Scientist: The target is a head-to-tail stopper from Bacillota. Where does the binder sit?

Colleague: This 64-residue minibinder lays two helices against a target helix and the neighbouring strands and loops. All structures and outcomes here are computed predictions, unconfirmed by experiment.

Scientist: The target sequence is: MFGNPYAERKALEATYEDTAVISRPQGVKGPDGFTRTQDVPVYTGIICALSAGSDNSRQTDAQQSLEYDRKLFVQPDKEVRPGDTVTVSRFGRFQLPSPSVQTFEAVGEPLLYQTHREVFLKAVSLA

The starting binder is: QRRRGRLSREERRELRRLLKKLMPLYKMLLEIARRSRDKGHREYVMERIEAVARRIEAVRRALQ

The two are predicted to dock like this:
């Protein structure tokens, strides 16, 4: 019974309280033929969890030099890349009446585990 | 301010339903943590256990 990787992923996903949109700068050719850089959503409404702030005492050796503010936990199949814009709706999975949206930039390479992917985030202040 | 003092009958039923979902999840996460062989994975599972534990505690406190 124990050790079923699909059951473990589902159990851990059940703890996730947030949703996110992952956007990536891409060249988009307009109807006029010009290519312009646009921030294009590559994932919408993904189930995720925004962790507490950074704690260097608990980082792996590969992460010790990386400066980040928060971690994002997502399912392993979400291929987030450094430079992606991550827009988190806090408690969005529970459809609470809250407009709390926080925007981050993904930094460094994500860590992939059999049950999840860890994405490192720096806060982005938008006007 | 965070404690309102009283709950409706319907609100109590919803909190009890939530508790019935959270307790088995908490126990399953404890078992996953015990079997985890990777330090980073174990730390992740412990963080999710703490998140569930905080929700369980908040629900129990609200039902008192």
């Amino acid at each position: 019974m124990f050790g079923n990787p699909y059951a473990e992923r589902k159990a851990l996903e059940a703890t996730y309280e947030d949703t996110a949109v992952i956007s990536r700068p891409q060249g988009v050719k307009g109807p006029d033929g010009f290519t312009r850089t646009q921030d294009v959503p590559v994932y919408t409404g993904i189930i995720c969890a925004l962790s507490a702030g950074s704690d260097n005492s608990r980082q792996t050796d590969a992460q010790q030099s990386l400066e980040y503010d928060r971690k994002l936990f997502v399912q392993p199949d979400k291929e987030v890349r450094p430079g992606d814009t991550v827009t988190v709706s806090r408690f969005g999975r529970f459809q609470l009446p809250s407009p709390s949206v926080q925007t981050f930039e993904a930094v460094g390479e994500p860590l992939l585990y059999q049950t999840h992917r860890e994405v490192f985030l720096k806060a982005v202040s938008l006007a | 301010q965070r404690r309102r003092g009283r709950l409706s009958r319907e609100e109590r039923r919803e909190l009890r339903r939530l508790l019935k979902k959270l307790m088995p999840l908490y126990k399953m996460l404890l078992e996953i943590a015990r079997r985890s062989r990777d330090k980073g994975h174990r730390e992740y599972v412990m963080e999710r256990i703490e998140a569930v534990a905080r929700r369980i505690e908040a629900v129990r406190r609200a039902l008192q």

The first round makes binder substitutions M23I/E43A. M23 has no steady contact, and E43 only grazes target R58. What happens?

Colleague: The pair ranks higher and becomes the incumbent, the design that later substitutions build on and are compared with. Neither new residue keeps a target contact, so contacts don't explain the gain.

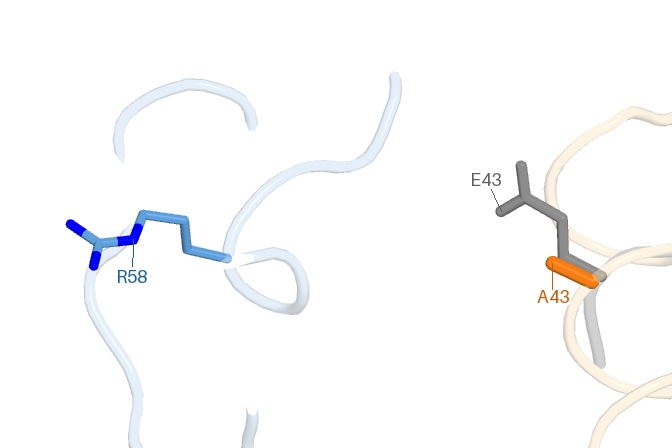
E43A near target R58, with the old side chain gray, the new one orange and the target blue. In every panel, a dashed line is a polar contact in that particular model; the discussion ignores those that don't recur across predictions.

Scientist: Next is Y44F/R48V, on the second helix. Y44 lies against target L12, Y16, F73 and H116, hydrogen-bonding to Y16. R48 touches target L12, T15 and Y16, hydrogen-bonds to T15 and forms a salt bridge with E17.

Colleague: That ranks far lower, with no reliable placement on the target. Losing the hydroxyl and the charged group may matter, but their effects can't be separated.

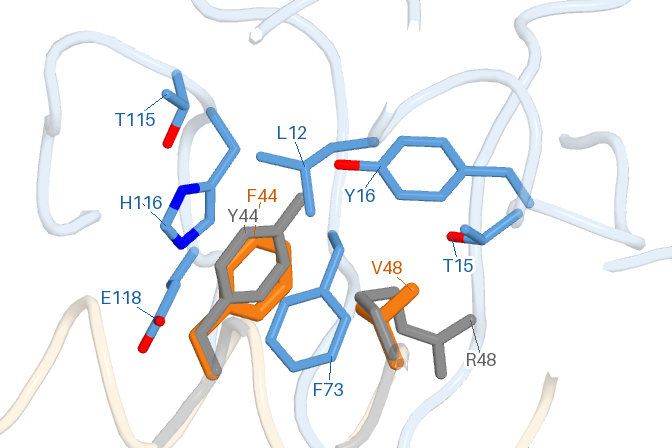
Y44F/R48V laid onto the earlier pose, near target L12, T15, Y16 and F73.

Scientist: What about V45S/E47R? V45 touches target L12, while E47 rests on target F73 and hydrogen-bonds to S51.

Colleague: By the model, it is much less likely to bind. No trustworthy pose emerges; a polar serine beside leucine or the charge reversal could be responsible.

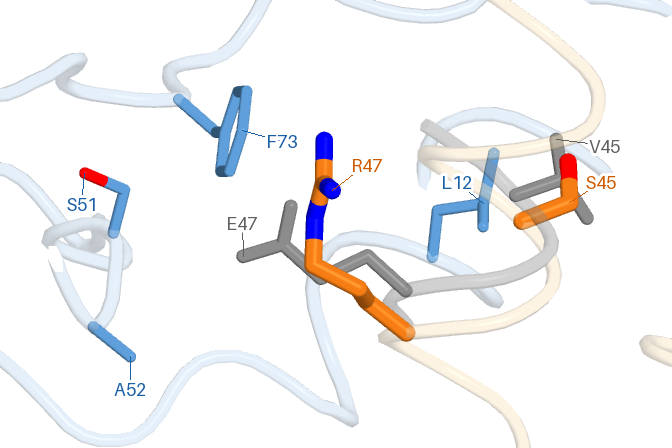
V45S/E47R with target L12, S51, A52 and F73.

Scientist: And L29V/H41F? L29 touches target L12; H41 leans on target Y113 and hydrogen-bonds to T115.

Colleague: It falls far down the ranking. V29 meets target A11, L12 and T15, while F41 sits against L12, F73 and H116. Phenylalanine cannot make histidine's hydrogen bond, and binder E47 and R48 also lose bonds, suggesting a shifted fit.

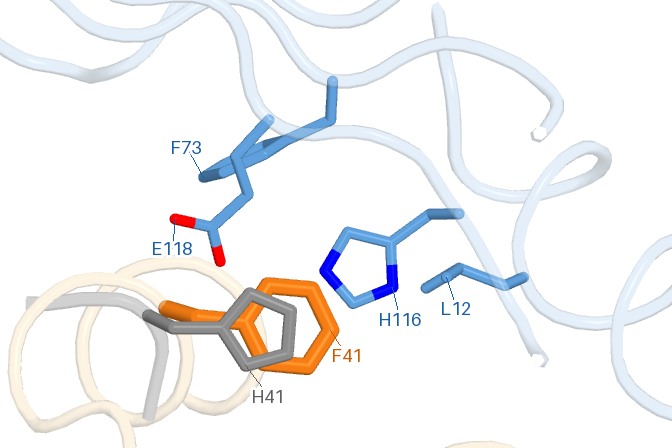
H41F with target L12, F73 and H116, the old binder laid onto the new pose.

Scientist: Y44F/R48T again changes the residues bonded to target Y16, T15 and E17. How does it fare?

Colleague: Far below the incumbent, and its position is uncertain. Threonine can hydrogen-bond, but it lacks arginine's reach and charge, which may contribute.

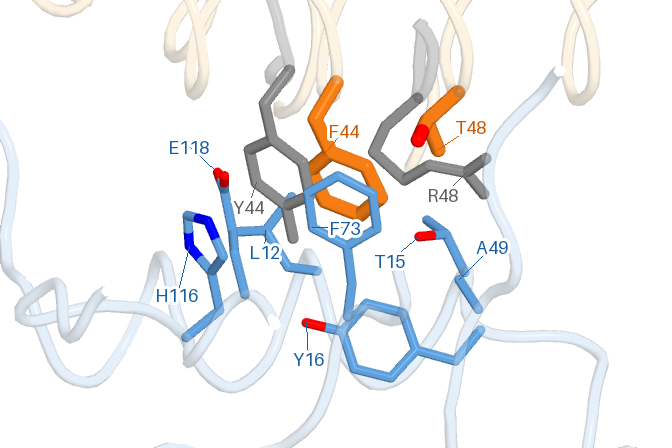
Y44F/R48T among target L12, T15, Y16 and F73.

Scientist: On the first helix, L25 covers target A11, A14 and T15. What does L25A do?

Colleague: It ranks lower. A25 only brushes target A11, so leucine's length probably helps cover this patch of small side chains.

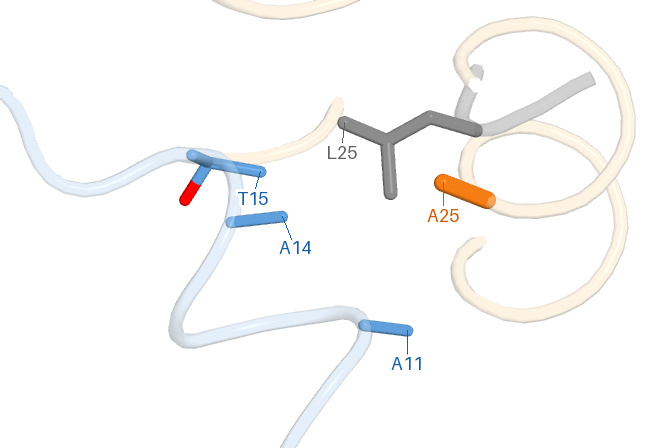
L25A opposite target A11, A14 and T15.

Scientist: How about Y44F/R48Q, at the pair flanking target L12 and Y16?

Colleague: Predicted binding is much less likely. F44 keeps tyrosine's packing partners without the bond to target Y16. Q48 bonds to target T15's side chain but loses its backbone and E17. Binder E47 also loses its contacts, and new salt bridges elsewhere apparently don't compensate.

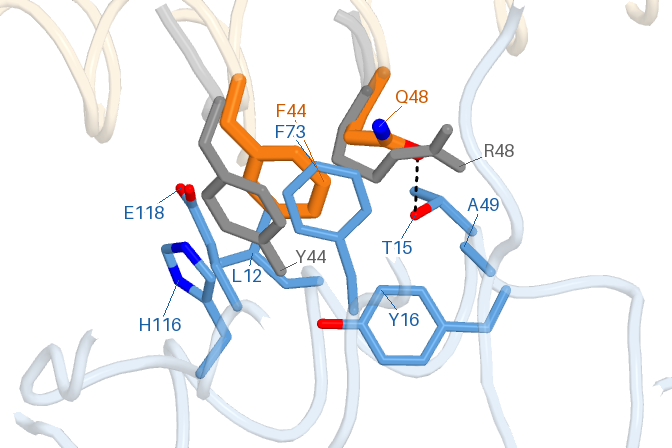
Y44F/R48Q with target L12, T15, Y16 and F73.

Scientist: V45W replaces the valine against target L12. The result?

Colleague: A much lower rank. W45 reaches target L12 and T115, but binder E47 loses its bond to S51, and R48 its packing against T15. The large ring probably displaces its neighbours.

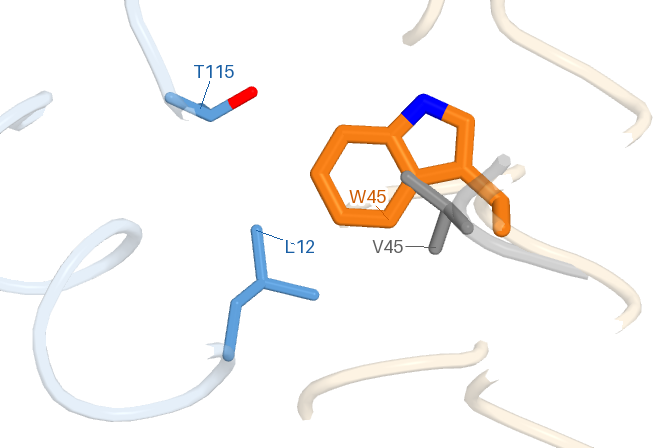
V45W beside target L12 and T115.

Scientist: H41M/Y44N changes the hydrogen-bond partners of target T115 and Y16. What follows?

Colleague: The model finds it far less likely to bind and cannot place it confidently. Methionine lacks histidine's polar ring, and asparagine may be too small and polar for the patch around target F73.

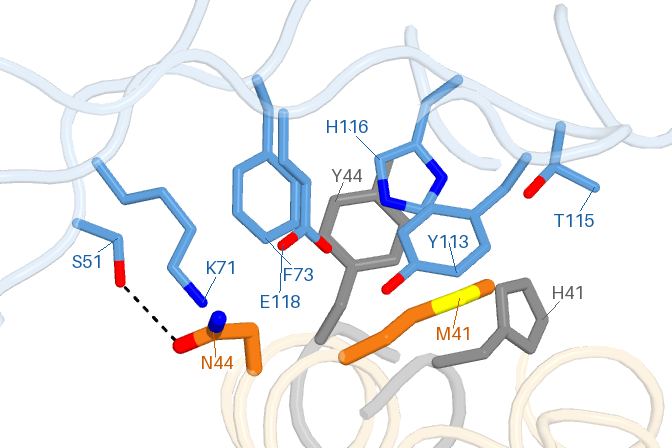
H41M/Y44N with target F73, Y113, T115 and H116.

Scientist: And I32T/Y44L? I32 rests against target E8, and Y44 on that F73 patch.

Colleague: This ranks far lower too, without a dependable pose. Threonine offers less nonpolar surface and branched leucine may fit the patch poorly, but neither substitution is isolated.

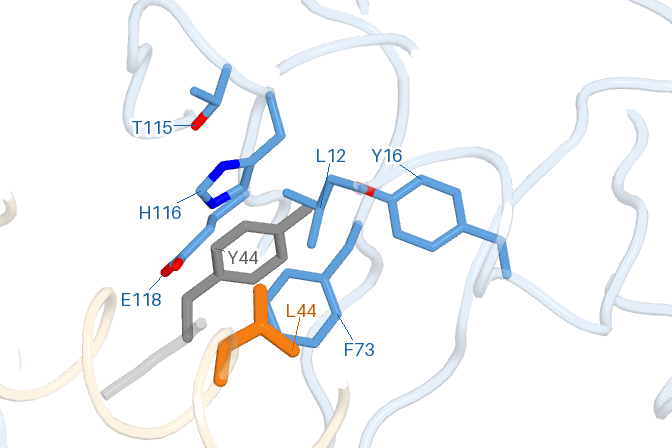
Y44L near target L12, Y16, F73 and H116.

Scientist: What of Y44S/R48N, replacing the ring on target F73 and the salt bridge to E17?

Colleague: It ranks lower, though not drastically. S44 hydrogen-bonds to target H116 and E118; N48 touches target L12, T15 and F73 and bonds to T15. Binder E47 gains a salt bridge to target K71. These polar contacts may partly offset the lost packing.

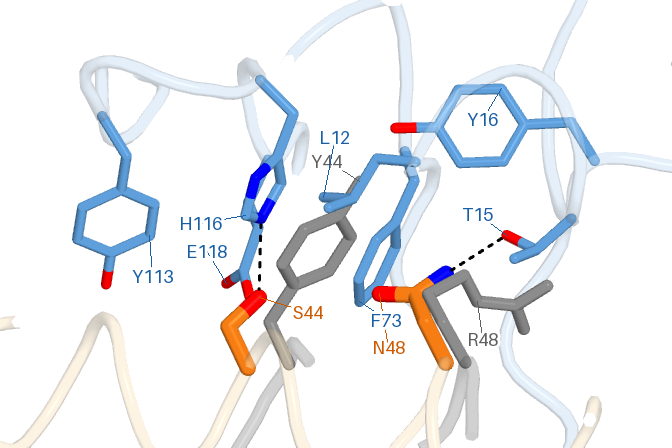
Y44S/R48N with target T15, F73, H116 and E118.

Scientist: Then H41L/Y44W, where histidine meets target Y113 and T115, and tyrosine bonds to Y16?

Colleague: Binding looks far less likely to the model, which settles on no convincing arrangement. Leucine cannot keep histidine's hydrogen bond, and tryptophan may crowd the site.

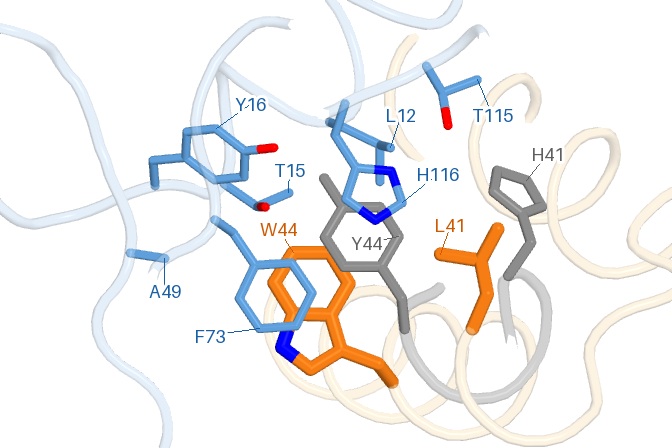
H41L/Y44W among target L12, Y16, F73 and T115.

Scientist: Y44Q changes only the tyrosine against target L12, Y16, F73 and H116. Where does that land?

Colleague: Much lower. Q44 touches target F73 and E118 but leaves L12, Y16 and H116. This lone substitution suggests that a polar amide is a poor cover for the largely hydrophobic patch.

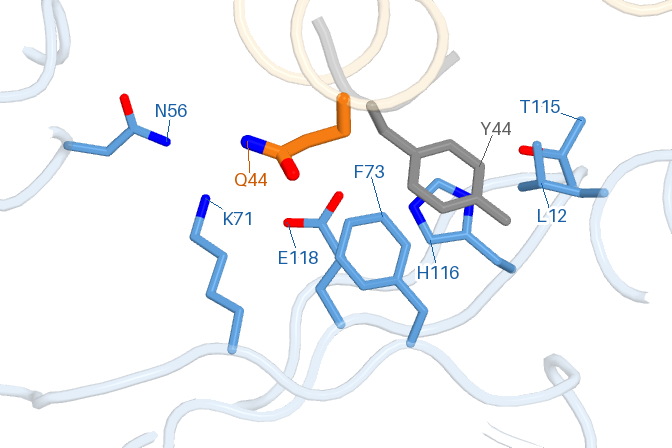
Y44Q with target L12, F73, H116 and E118.

Scientist: Back on the first helix, M28 touches target A11. What about M28Y?

Colleague: It ranks higher and becomes the incumbent. Y28 spans target A7, E8 and A11, and binder L29 now reaches A11 too. The broad ring plausibly lies well where small alanines leave the target helix accessible.

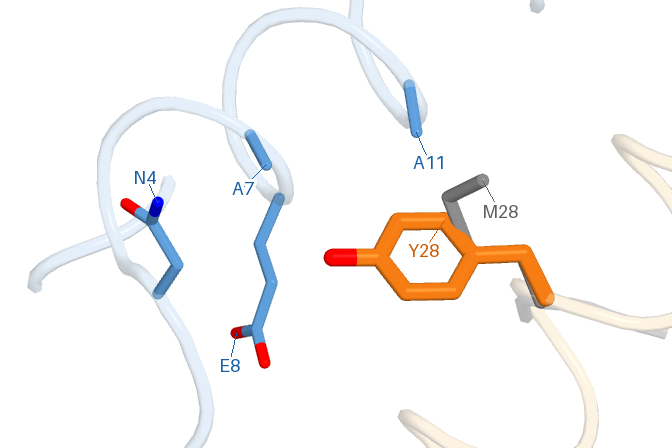
M28Y beside target N4, A7, E8 and A11.

Scientist: Now L29Y/I32M. L29 contacts target A11 and L12, and I32 contacts target E8.

Colleague: The rank drops sharply. Y29 adds target T15 and a hydrogen bond to A11's backbone, and M32 adds L12. However, binder L25 loses target A11 and Y28 loses A7, so the added bulk may pry those neighbours away.

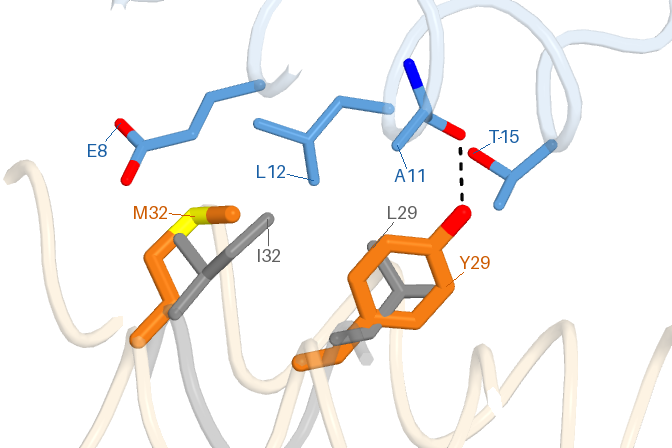
L29Y/I32M with target E8, A11, L12 and T15.

Scientist: And R37F/H41W? R37, in the binder's loop, has no lasting contact; H41 holds target Y113 and T115.

Colleague: It is far less likely to bind, by the model. F37 finds no steady partner. W41 touches target E8, L12 and T115 without the hydrogen bond, while binder Y28 loses A7 and E8. The bigger ring may unseat the first helix.

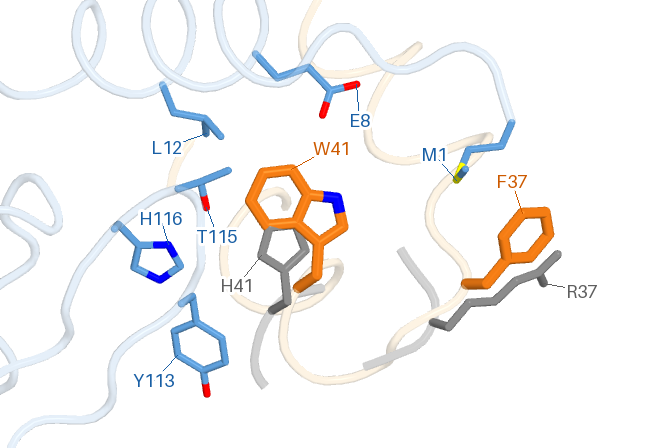
R37F/H41W with target E8, L12, Y113 and T115.

Scientist: What does Y44M/A51V do? Y44 covers the F73 patch and bonds to target Y16, while A51 has no steady contact.

Colleague: This ranks higher and takes over as incumbent. M44 keeps target L12, Y16, F73 and H116 without that bond, and V51 just skims T15. Binder R48 trades Y16 for F73, while R55 leaves target F94 for T15's backbone and a salt bridge with E17. Flexible, nonpolar methionine may mould to the patch, though either substitution could supply the gain.

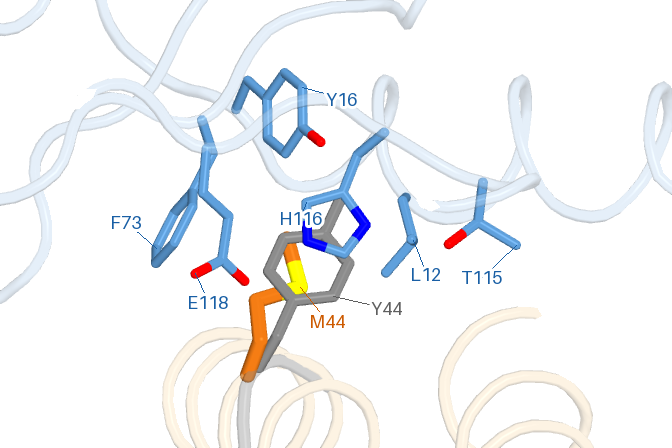
Y44M against target L12, Y16, F73 and H116.

Scientist: And R48E/V52L? R48 touches target L12, T15 and F73, bonding to T15 and E17; V52 rests on T15.

Colleague: The pair ranks lower. E48 keeps the packing and the bond to target T15's side chain, but loses the backbone bond and salt bridge. L52 hardly reaches T15, and binder R55 loses its backbone bond there. Repulsion from target E17 may contribute.

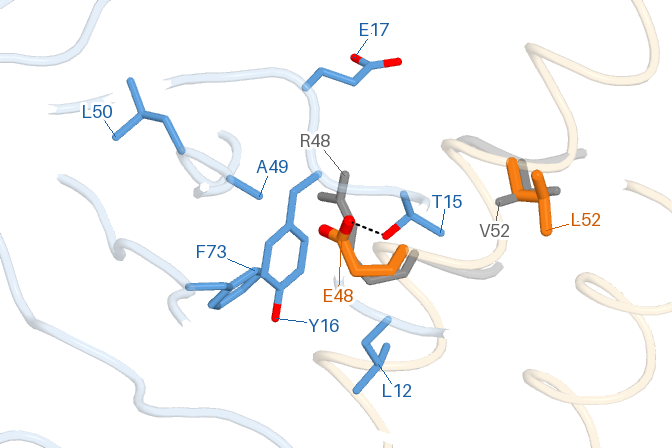
R48E/V52L with target L12, T15, E17 and F73.

Scientist: Which design is best overall?

Colleague: The one carrying M23I/M28Y/E43A/Y44M/A51V, which ranks far above the start and has a confidently predicted interface: QRRRGRLSREERRELRRLLKKLIPLYKYLLEIARRSRDKGHRAMVMERIEVVARRIEAVRRALQ

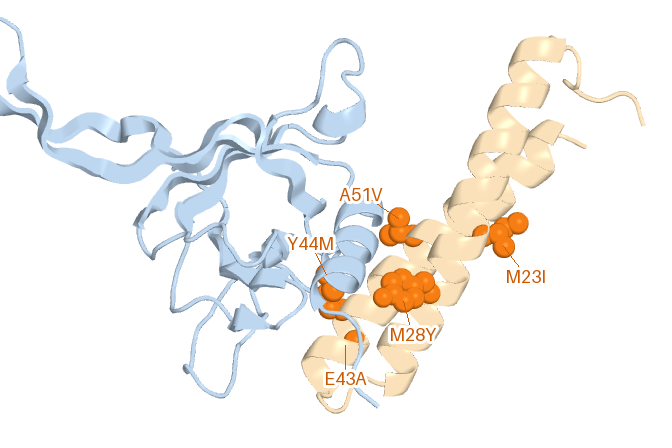
The final complex, target pale blue and binder pale orange, with side chains changed from the start as orange spheres.

Scientist: So what does this target want from a binder?

Colleague: The predictions favor hydrophobic cover along the target helix from A7 to A14: binder L25, L29 and I32, with a broad tyrosine at 28. At binder 44, they favor methionine or tyrosine against target L12, Y16, F73 and H116, with no hydroxyl required. Around that core, the best design keeps H41 bonded to target T115, R48 and R55 engaging target T15 and E17, E47 beside target S51 and A52, and R35 paired with target E8.

They disfavor alanine at binder 25, glutamine at 44 and tryptophan at 45. Replacing binder L29, I32, H41 or R48 also always ranks lower, although that evidence comes only from paired substitutions.